Designing an antibody Fv against a zinc ribbon protein

The target was a zinc ribbon domain-containing protein from Burkholderiales. Its site was a patch of strands and adjoining loops that mixed hydrophobic side chains with arginines and glutamates. All structures and binding outcomes here were computed predictions, and none came from an assay.

Target sequence: MNHSAEPDDMPGLSVFEKSCAYCGARFRVLASHLPRQDVPEAYACPECGKHYELESAVEPEVRLLKPRSDGKQDRYQETMF

Starting Fv: VH: EVQLEQSGAELMKPGASVKISCKATGYTGTGYLYEWIKQRPGHSLEWIGEIIEQDGQTYYNEKVKGKVTFTADASSNTAYMQLSSLTSEDSAVYYCARRDIRTTYWGQGTTLTVSS VL: DIELTQSPATLSVTPGDSVSLSCRASQSISVYLHWYQQKSHESPRLLIKYADILQSGIPSRFSGSGSGTDFTLSINSVETEDFGVYFCQQAFSYPLTFGGGTKLDIK

A model of the two together, with the target as the first chain:
């Protein structure tokens, strides 16, 4: 994802909601930032494990807001073809 | 190293309101959020909620909906919790905790006593 | 809300004993469980994050394990400064919740 770095030069915390594209769970992502120390970090849907990525100083924290809406209990499996 | 200093003990009457402060000192880096925790004598810890220092986003435990309001002043590194319409059930020690990137700091606790 | 059940409520031991404290969640919380120690008249202290990650400054005799619903805090060779109350906390979903605590007493 393209990003403008100038307003994000300060240490901080970005907090946003995510809806899991696989299972429909809604969760909050808490990403820590440090100037020039952000790198690609992975986080996962807390219900199904689908991975996502963003720039942060350390691995983001996730917290479930609403459980998965698809009625299943499977984990997401990446298929490489 | 960050240190959290909470405001002093409070003796209050039912129906009043009180505002507890939590000031971070020794801090020159990032603060992320403050959490507030209640502990009544002989009871476990109860998570009240959290506030994001940077933008004021909050999440409250549903059990305290309408009772508690959080605010934060990033320029003074101080978080506040206001409790309204006090009852004897609000008598407890209240802790603030401040989460930074690598660790969490705890305040010393503020004892609130609500009695007639 | 996710309920955490800690057992036993009280555990009496002699310094030098090894102990295990149990925390059971009412539903799967993956590894999103933290352990705290609270000594008399003190604030809680974080020991372990995410079930098994020992925090800086915590003695290596402390360790954590588990995932899903069953979690354990282990103390290898208890020392006199370890007596107090131990709480687990889930950070899987809002609202965050704590267990009822296990009191570690001298026998």
């Amino acid at each position: 994802m393209n990003h403008s770095a100038e307003p994000d030069d300060m240490p901080g915390l970005s907090v946003f909601e995510k809806s899991c594209a696989y299972c429909g769970a809604r969760f909050r992502v808490l990403a820590s930032h440090l100037p020039r120390q952000d790198v690609p970090e992975a986080y996962a849907c807390p219900e199904c494990g689908k991975h996502y990525e963003l720039e942060s100083a350390v691995e983001p924290e996730v917290r479930l807001l609403k459980p998965r809406s698809d009625g299943k209990q499977d984990r997401y499996q990446e298929t490489m073809f | 190293e960050v240190q959290l200093e909470q405001s002093g003990a409070e003796l209050m009457k039912p129906g009043a309101s009180v505002k507890i402060s939590c000031k971070a000192t020794g801090y020159t880096g990032t603060g992320y959020l403050y959490e507030w925790i209640k502990q009544r004598p002989g009871h476990s810890l109860e998570w009240i909620g959290e506030i994001i220092e940077q933008d004021g986003q909050t999440y409250y435990n549903e059990k305290v909906k309408g009772k508690v309001t959080f605010t934060a002043d990033a320029s003074s590194n101080t978080a506040y919790m206001q409790l309204s319409s006090l009852t004897s059930e609000d008598s407890a020690v209240y802790y603030c905790a401040r989460r930074d990137i690598r660790t969490t700091y705890w305040g010393q606790g503020t004892t609130l006593t609500v009695s007639s | 809300d996710i309920e955490l059940t800690q057992s036993p409520a009280t555990l009496s031991v002699t310094p030098g004993d090894s102990v295990s404290l149990s925390c059971r969640a009412s539903q799967s919380i993956s590894v999103y469980l933290h352990w705290y120690q609270q000594k008399s008249h003190e604030s809680p202290r974080l020991l372990i994050k995410y079930a098994d990650i020992l925090q800086s400054g915590i003695p290596s005799r402390f360790s954590g394990s588990g995932s899903g619903t069953d979690f354990t805090l282990s103390i290898n060779s208890v020392e006199t400064e370890d007596f107090g109350v131990y709480f687990c906390q889930q950070a899987f979903s809002y609202p965050l919740t704590f267990g009822g605590g296990t009191k570690l007493d001298i026998k």

Numbering runs sequentially along each chain. Binder residues are marked VH or VL, and unmarked residues belong to the target.

At the start, VH Glu50 formed salt bridges with target Arg28 and Arg63, while VH Arg99 paired with Glu61 but lay near the like-charged Arg63. CDR-L3 hydrogen-bonded to the Leu64 backbone. Each mutant was built from, and compared with, the best design so far, called the working design.

1. VH Y59A + VL F92H gave a poorer predicted binder. In CDR-H2, alanine gave up the tyrosine's packing against Leu65. In CDR-L3, histidine added a hydrogen bond to the Pro46 backbone but stopped packing against Leu64, and VL Tyr94 lost its backbone bond there. Reduced cover of these leucines may explain the decline.

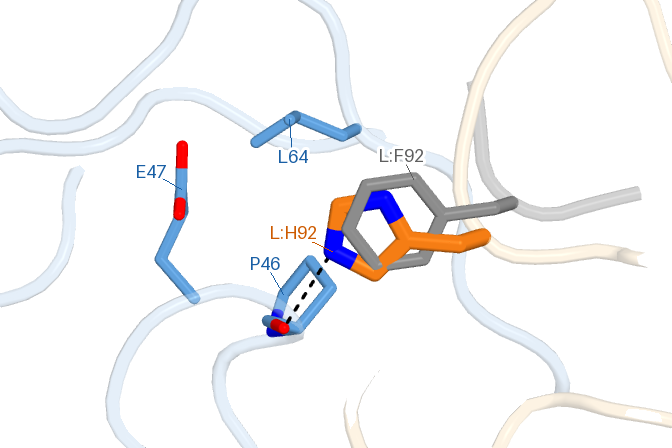
VL F92H is shown with the old side chain gray, the new one orange, and target Pro46, Glu47 and Leu64 blue. Throughout, dashed lines are the polar contacts of just the one model drawn; some don't hold up in repeat predictions, and the text doesn't count them.

2. With VH Q57D + VL S93F, predicted affinity was lower. The CDR-H2 aspartate gained a salt bridge to Arg28, and the phenylalanine lay against Leu64 as serine had. However, VH Ile52 and VH Gln54 lost their hold on Leu13, and VH Ile101 left Val58, which perhaps outweighed the gains.

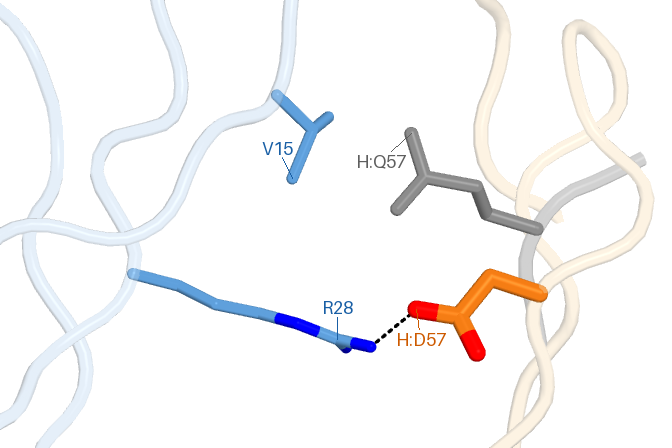
VH Q57D is shown with target Val15 and Arg28.

3. The mutant VH L33A + VH R102Y was a far poorer predicted binder. The original residues, in CDR-H1 and CDR-H3, had only grazed the target, leucine at Leu30 and arginine at Leu34 and Val58. The mutant could not be placed reliably, so contacts did not explain the drop.

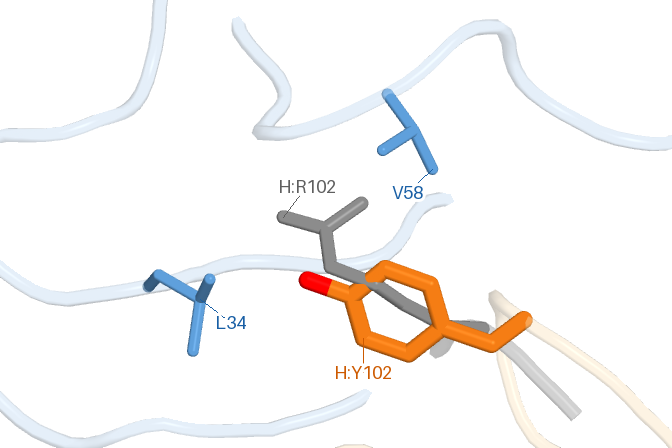
VH R102Y, overlaid on the earlier design's pose, is shown with target Leu34 and Val58.

4. VL A91R + VL Y94D produced a better predicted binder, which became the working design. VL Asp94 traded the tyrosine's contacts with Arg28 and Leu65 for a salt bridge to Arg63, keeping the backbone bond to Leu64. VH Tyr59 settled against Arg28, and VH Arg99 no longer crowded Arg63. Charge pairing plausibly helped, although VL Arg91 put its own positive charge near Arg63, and neither swap was tested alone.

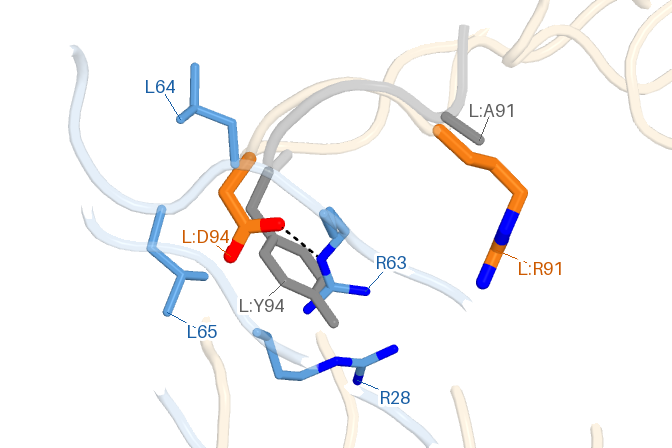
VL Y94D + VL A91R is shown with target Arg28, Arg63, Leu64 and Leu65.

5. Predicted affinity was about the same after VH Y59Q + VL D94S, and the pair was not kept. Serine gave up the Arg63 salt bridge and the Leu64 backbone bond. Glutamine lost the tyrosine's contacts with Glu17, Arg28 and Leu65 but hydrogen-bonded to Arg63, possibly compensating.

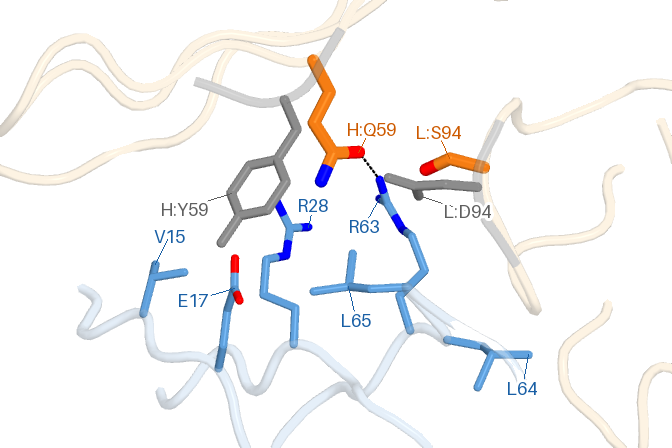
VH Y59Q + VL D94S is shown with target Glu17, Arg28, Arg63 and Leu64.

6. VL R91Y + VL D94Y lowered predicted affinity. VL Tyr94 recovered its starting contacts at the expense of the Arg63 salt bridge, while VL Tyr91 only brushed the strand from Glu61 to Arg63. VH Arg99 was again close to Arg63, suggesting that aromatic packing was a poor substitute for charge balance.

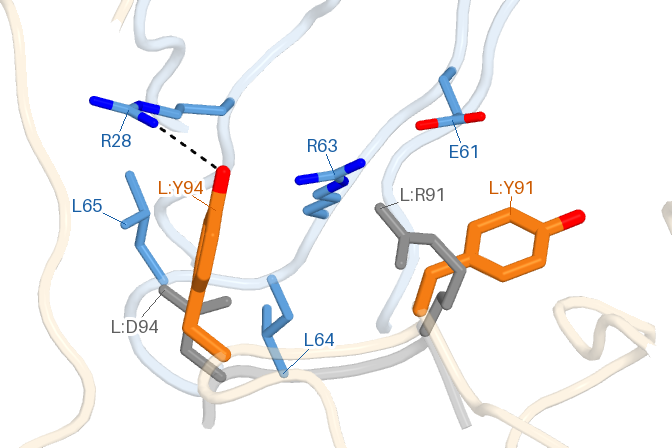
VL D94Y + VL R91Y is shown with target Arg28, Glu61, Arg63 and Leu65.

7. VH Y59I + VL D94S left predicted affinity essentially unchanged, and the working design stood. Isoleucine made only glancing contact with Arg28 and Arg63, but this time serine hydrogen-bonded to Arg63, and VL Tyr32 reached Pro46. A small polar residue thus seemed an adequate stand-in for VL Asp94.

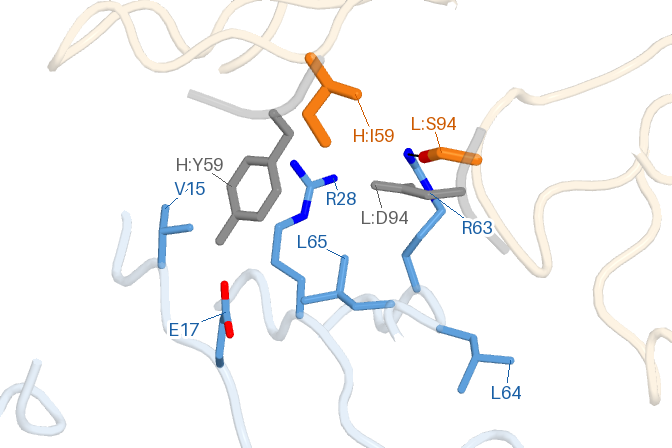
VH Y59I + VL D94S is shown with target Glu17, Arg28, Arg63 and Leu65.

8. The swaps VL R91E + VL D94L made a poorer predicted binder. Glutamate formed a salt bridge with Arg63 but sat near the like-charged Glu61, and leucine packed against Leu65 with no charge to offer. Arg63 lost its pairings with VL Asp94 and VH Glu50, as well as its contact with VL Leu96, so the new bridge probably replaced too little.

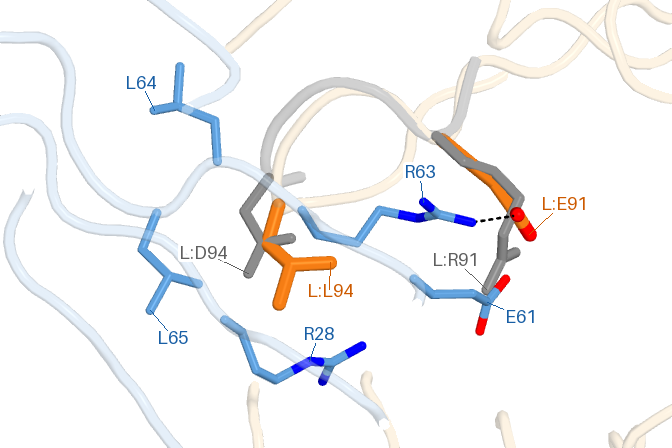
VL D94L + VL R91E is shown with target Glu61, Arg63, Leu64 and Leu65.

9. In CDR-H1, VH Y27L + VH G31R made no appreciable difference to predicted affinity and was set aside. Neither residue at VH position 27 engaged the target. The arginine merely skimmed the stretch from Met10 to Leu13, much as glycine had skimmed Leu13.

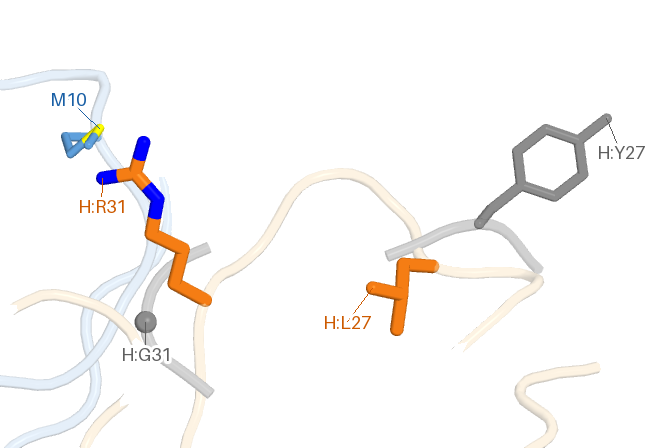
VH G31R + VH Y27L is shown with target Met10, with the old binder overlaid on the new pose.

10. For VH I52Q + VL L96I, predicted affinity was lower. The new residues still packed against Val15 and Arg63, respectively, and salt bridges even appeared from VL Arg91 to Glu61 and from VL Asp94 to Arg28. The contacts did not account for the loss, though a polar amide may suit Val15 less well than isoleucine.

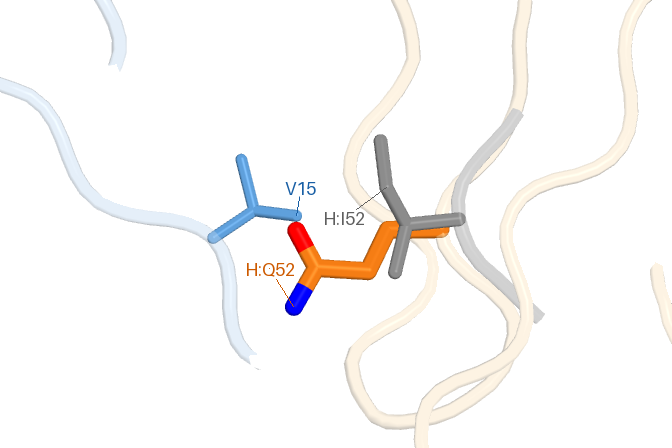
VH I52Q is shown with target Val15.

11. With VL S30L + VL V31K in CDR-L1, predicted affinity was higher, and both swaps joined the working design. Neither old residue had made steady contact. Leucine now lightly touched Pro46 and lysine Glu59, while VH Gln57 gained packing against Val15. Both pairings were chemically sensible, nonpolar with nonpolar and base with acid, but too faint to explain the gain securely.

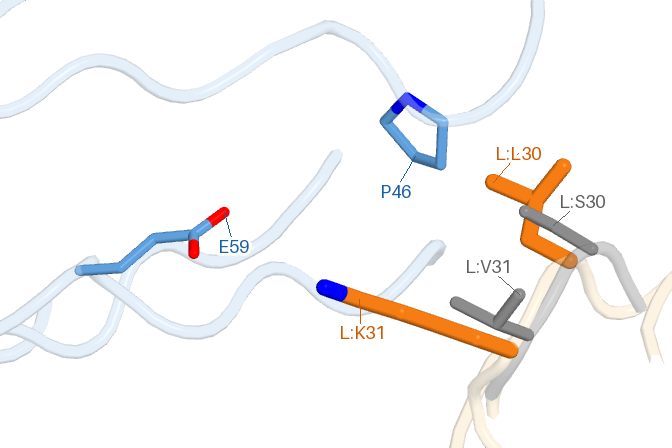
VL S30L + VL V31K is shown with target Pro46 and Glu59.

12. VH G29P + VH Y59L yielded a poorer predicted binder. The CDR-H1 proline hardly reached Pro11. Leucine could not supply the tyrosine's hydrogen bond to Glu17 and lost its packing against Arg28 and Leu65, while VH Gln57 let go of Val15. Since other mutants had tolerated losing VH Tyr59, its removal may not have been the whole cause.

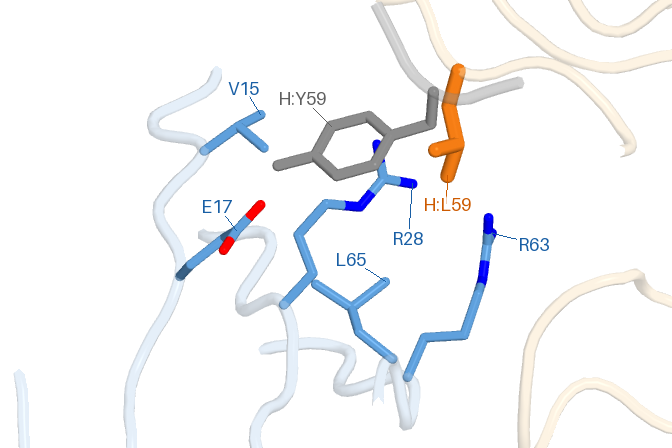
VH Y59L is shown with target Val15, Glu17, Arg28 and Leu65.

13. After VH D100N + VL D94Y, predicted affinity was lower. VH position 100, in CDR-H3, had no steady contact either way. VL Tyr94 hydrogen-bonded to Arg28 but lacked the Arg63 salt bridge and the Leu64 backbone bond. VH Tyr59 lost Glu17 and Arg28, as though the tyrosines competed for the same surface.

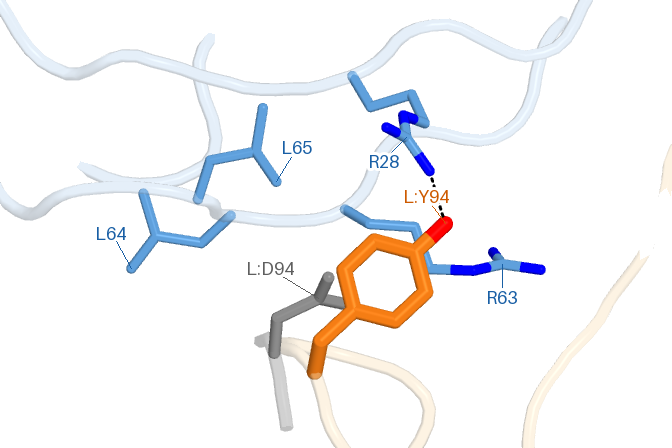
VL D94Y is shown with target Arg28, Arg63, Leu64 and Leu65.

14. The combination VH G31N + VL D94Y was also a poorer predicted binder. Asparagine added a backbone bond to Leu13, and tyrosine hydrogen-bonded to Arg28 and Arg63. Yet the aspartate's salt bridge and backbone bond were gone, VH Tyr59 again lost Glu17 and Arg28, and VH Arg99 approached Arg63. The recurring pattern implicated VL Tyr94 without isolating it.

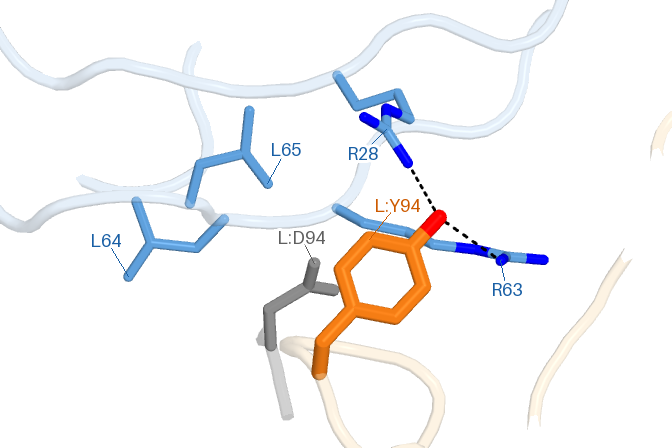
VL D94Y is drawn beside target Arg28, Arg63, Leu64 and Leu65.

15. VH Y59W + VL F92I came out with lower predicted affinity. Tryptophan stayed against Arg28 but lost Glu17 and Leu65. Isoleucine kept the Pro46 contact and the Leu64 backbone bond without the phenylalanine's packing against Leu64, and VH Gln57 lost Val15. As in the first mutant, uncovering the leucines may have mattered.

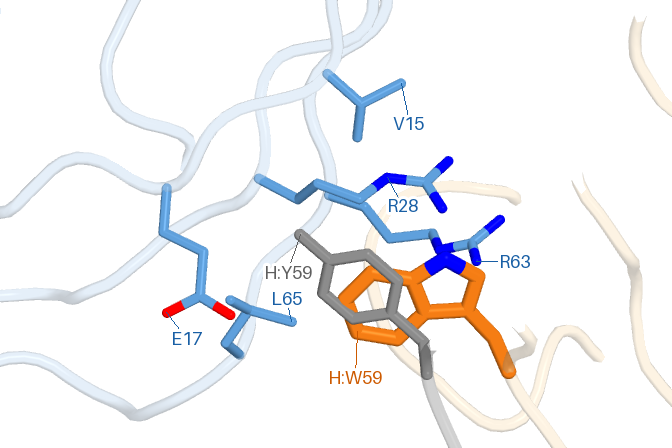
VH Y59W is shown with target Val15, Glu17, Arg28 and Leu65.

16. VH Y27P + VH R99K gave a poorer predicted binder. VH position 27 remained out of contact. Lysine kept the Glu61 salt bridge and relieved a like-charge approach to Arg28, which now paired with VL Asp94. The cost may have lain in CDR-H2, where VH Gln57 lost Val15 and VH Tyr59 lost its bond to Glu17.

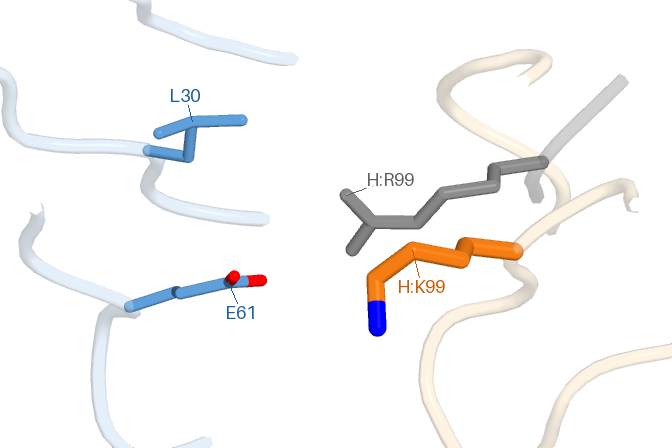
VH R99K is shown with target Leu30 and Glu61.

The best design overall was mutant 11, carrying VL S30L + VL V31K + VL A91R + VL Y94D. It was a better predicted binder than the start, and its interface was modelled with moderate confidence.

Final Fv: VH: EVQLEQSGAELMKPGASVKISCKATGYTGTGYLYEWIKQRPGHSLEWIGEIIEQDGQTYYNEKVKGKVTFTADASSNTAYMQLSSLTSEDSAVYYCARRDIRTTYWGQGTTLTVSS VL: DIELTQSPATLSVTPGDSVSLSCRASQSILKYLHWYQQKSHESPRLLIKYADILQSGIPSRFSGSGSGTDFTLSINSVETEDFGVYFCQQRFSDPLTFGGGTKLDIK

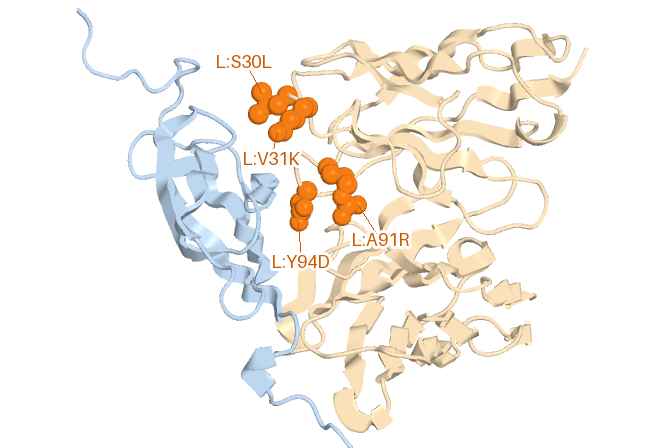
The whole final complex is shown with the target pale blue, the binder pale orange, and side chains that differ from the start as orange spheres.

The predictions favored a binder that answered the target's charges: VH Glu50 facing Arg28 and Arg63, VL Asp94 facing Arg63, and VH Arg99 facing Glu61. VL position 94 did best when small and acidic or polar, alongside VL Arg91. Around this core they favored CDR-L3 backbone bonds to Leu64, aromatic VL Phe92 over Pro46 and Leu64, and aliphatic side chains at VH Ile52, VH Ile101 and VL Leu96. In CDR-H2, VH Gln54 and VH Gln57 bonded to the backbone of Leu13 and Val15, and VH Tyr59 spanned Glu17, Arg28 and Leu65, although glutamine or isoleucine there was tolerated together with VL Ser94. At the rim, VL Leu30 and VL Lys31 were favored as a pair.

The predictions disfavored mutants that put tyrosine or leucine at VL position 94, brought VH Arg99 near Arg63, or loosened CDR-H2 from Val15, and above all the joint replacement of VH Leu33 and VH Arg102. Because every swap came with a partner, these preferences at single positions remained inferences.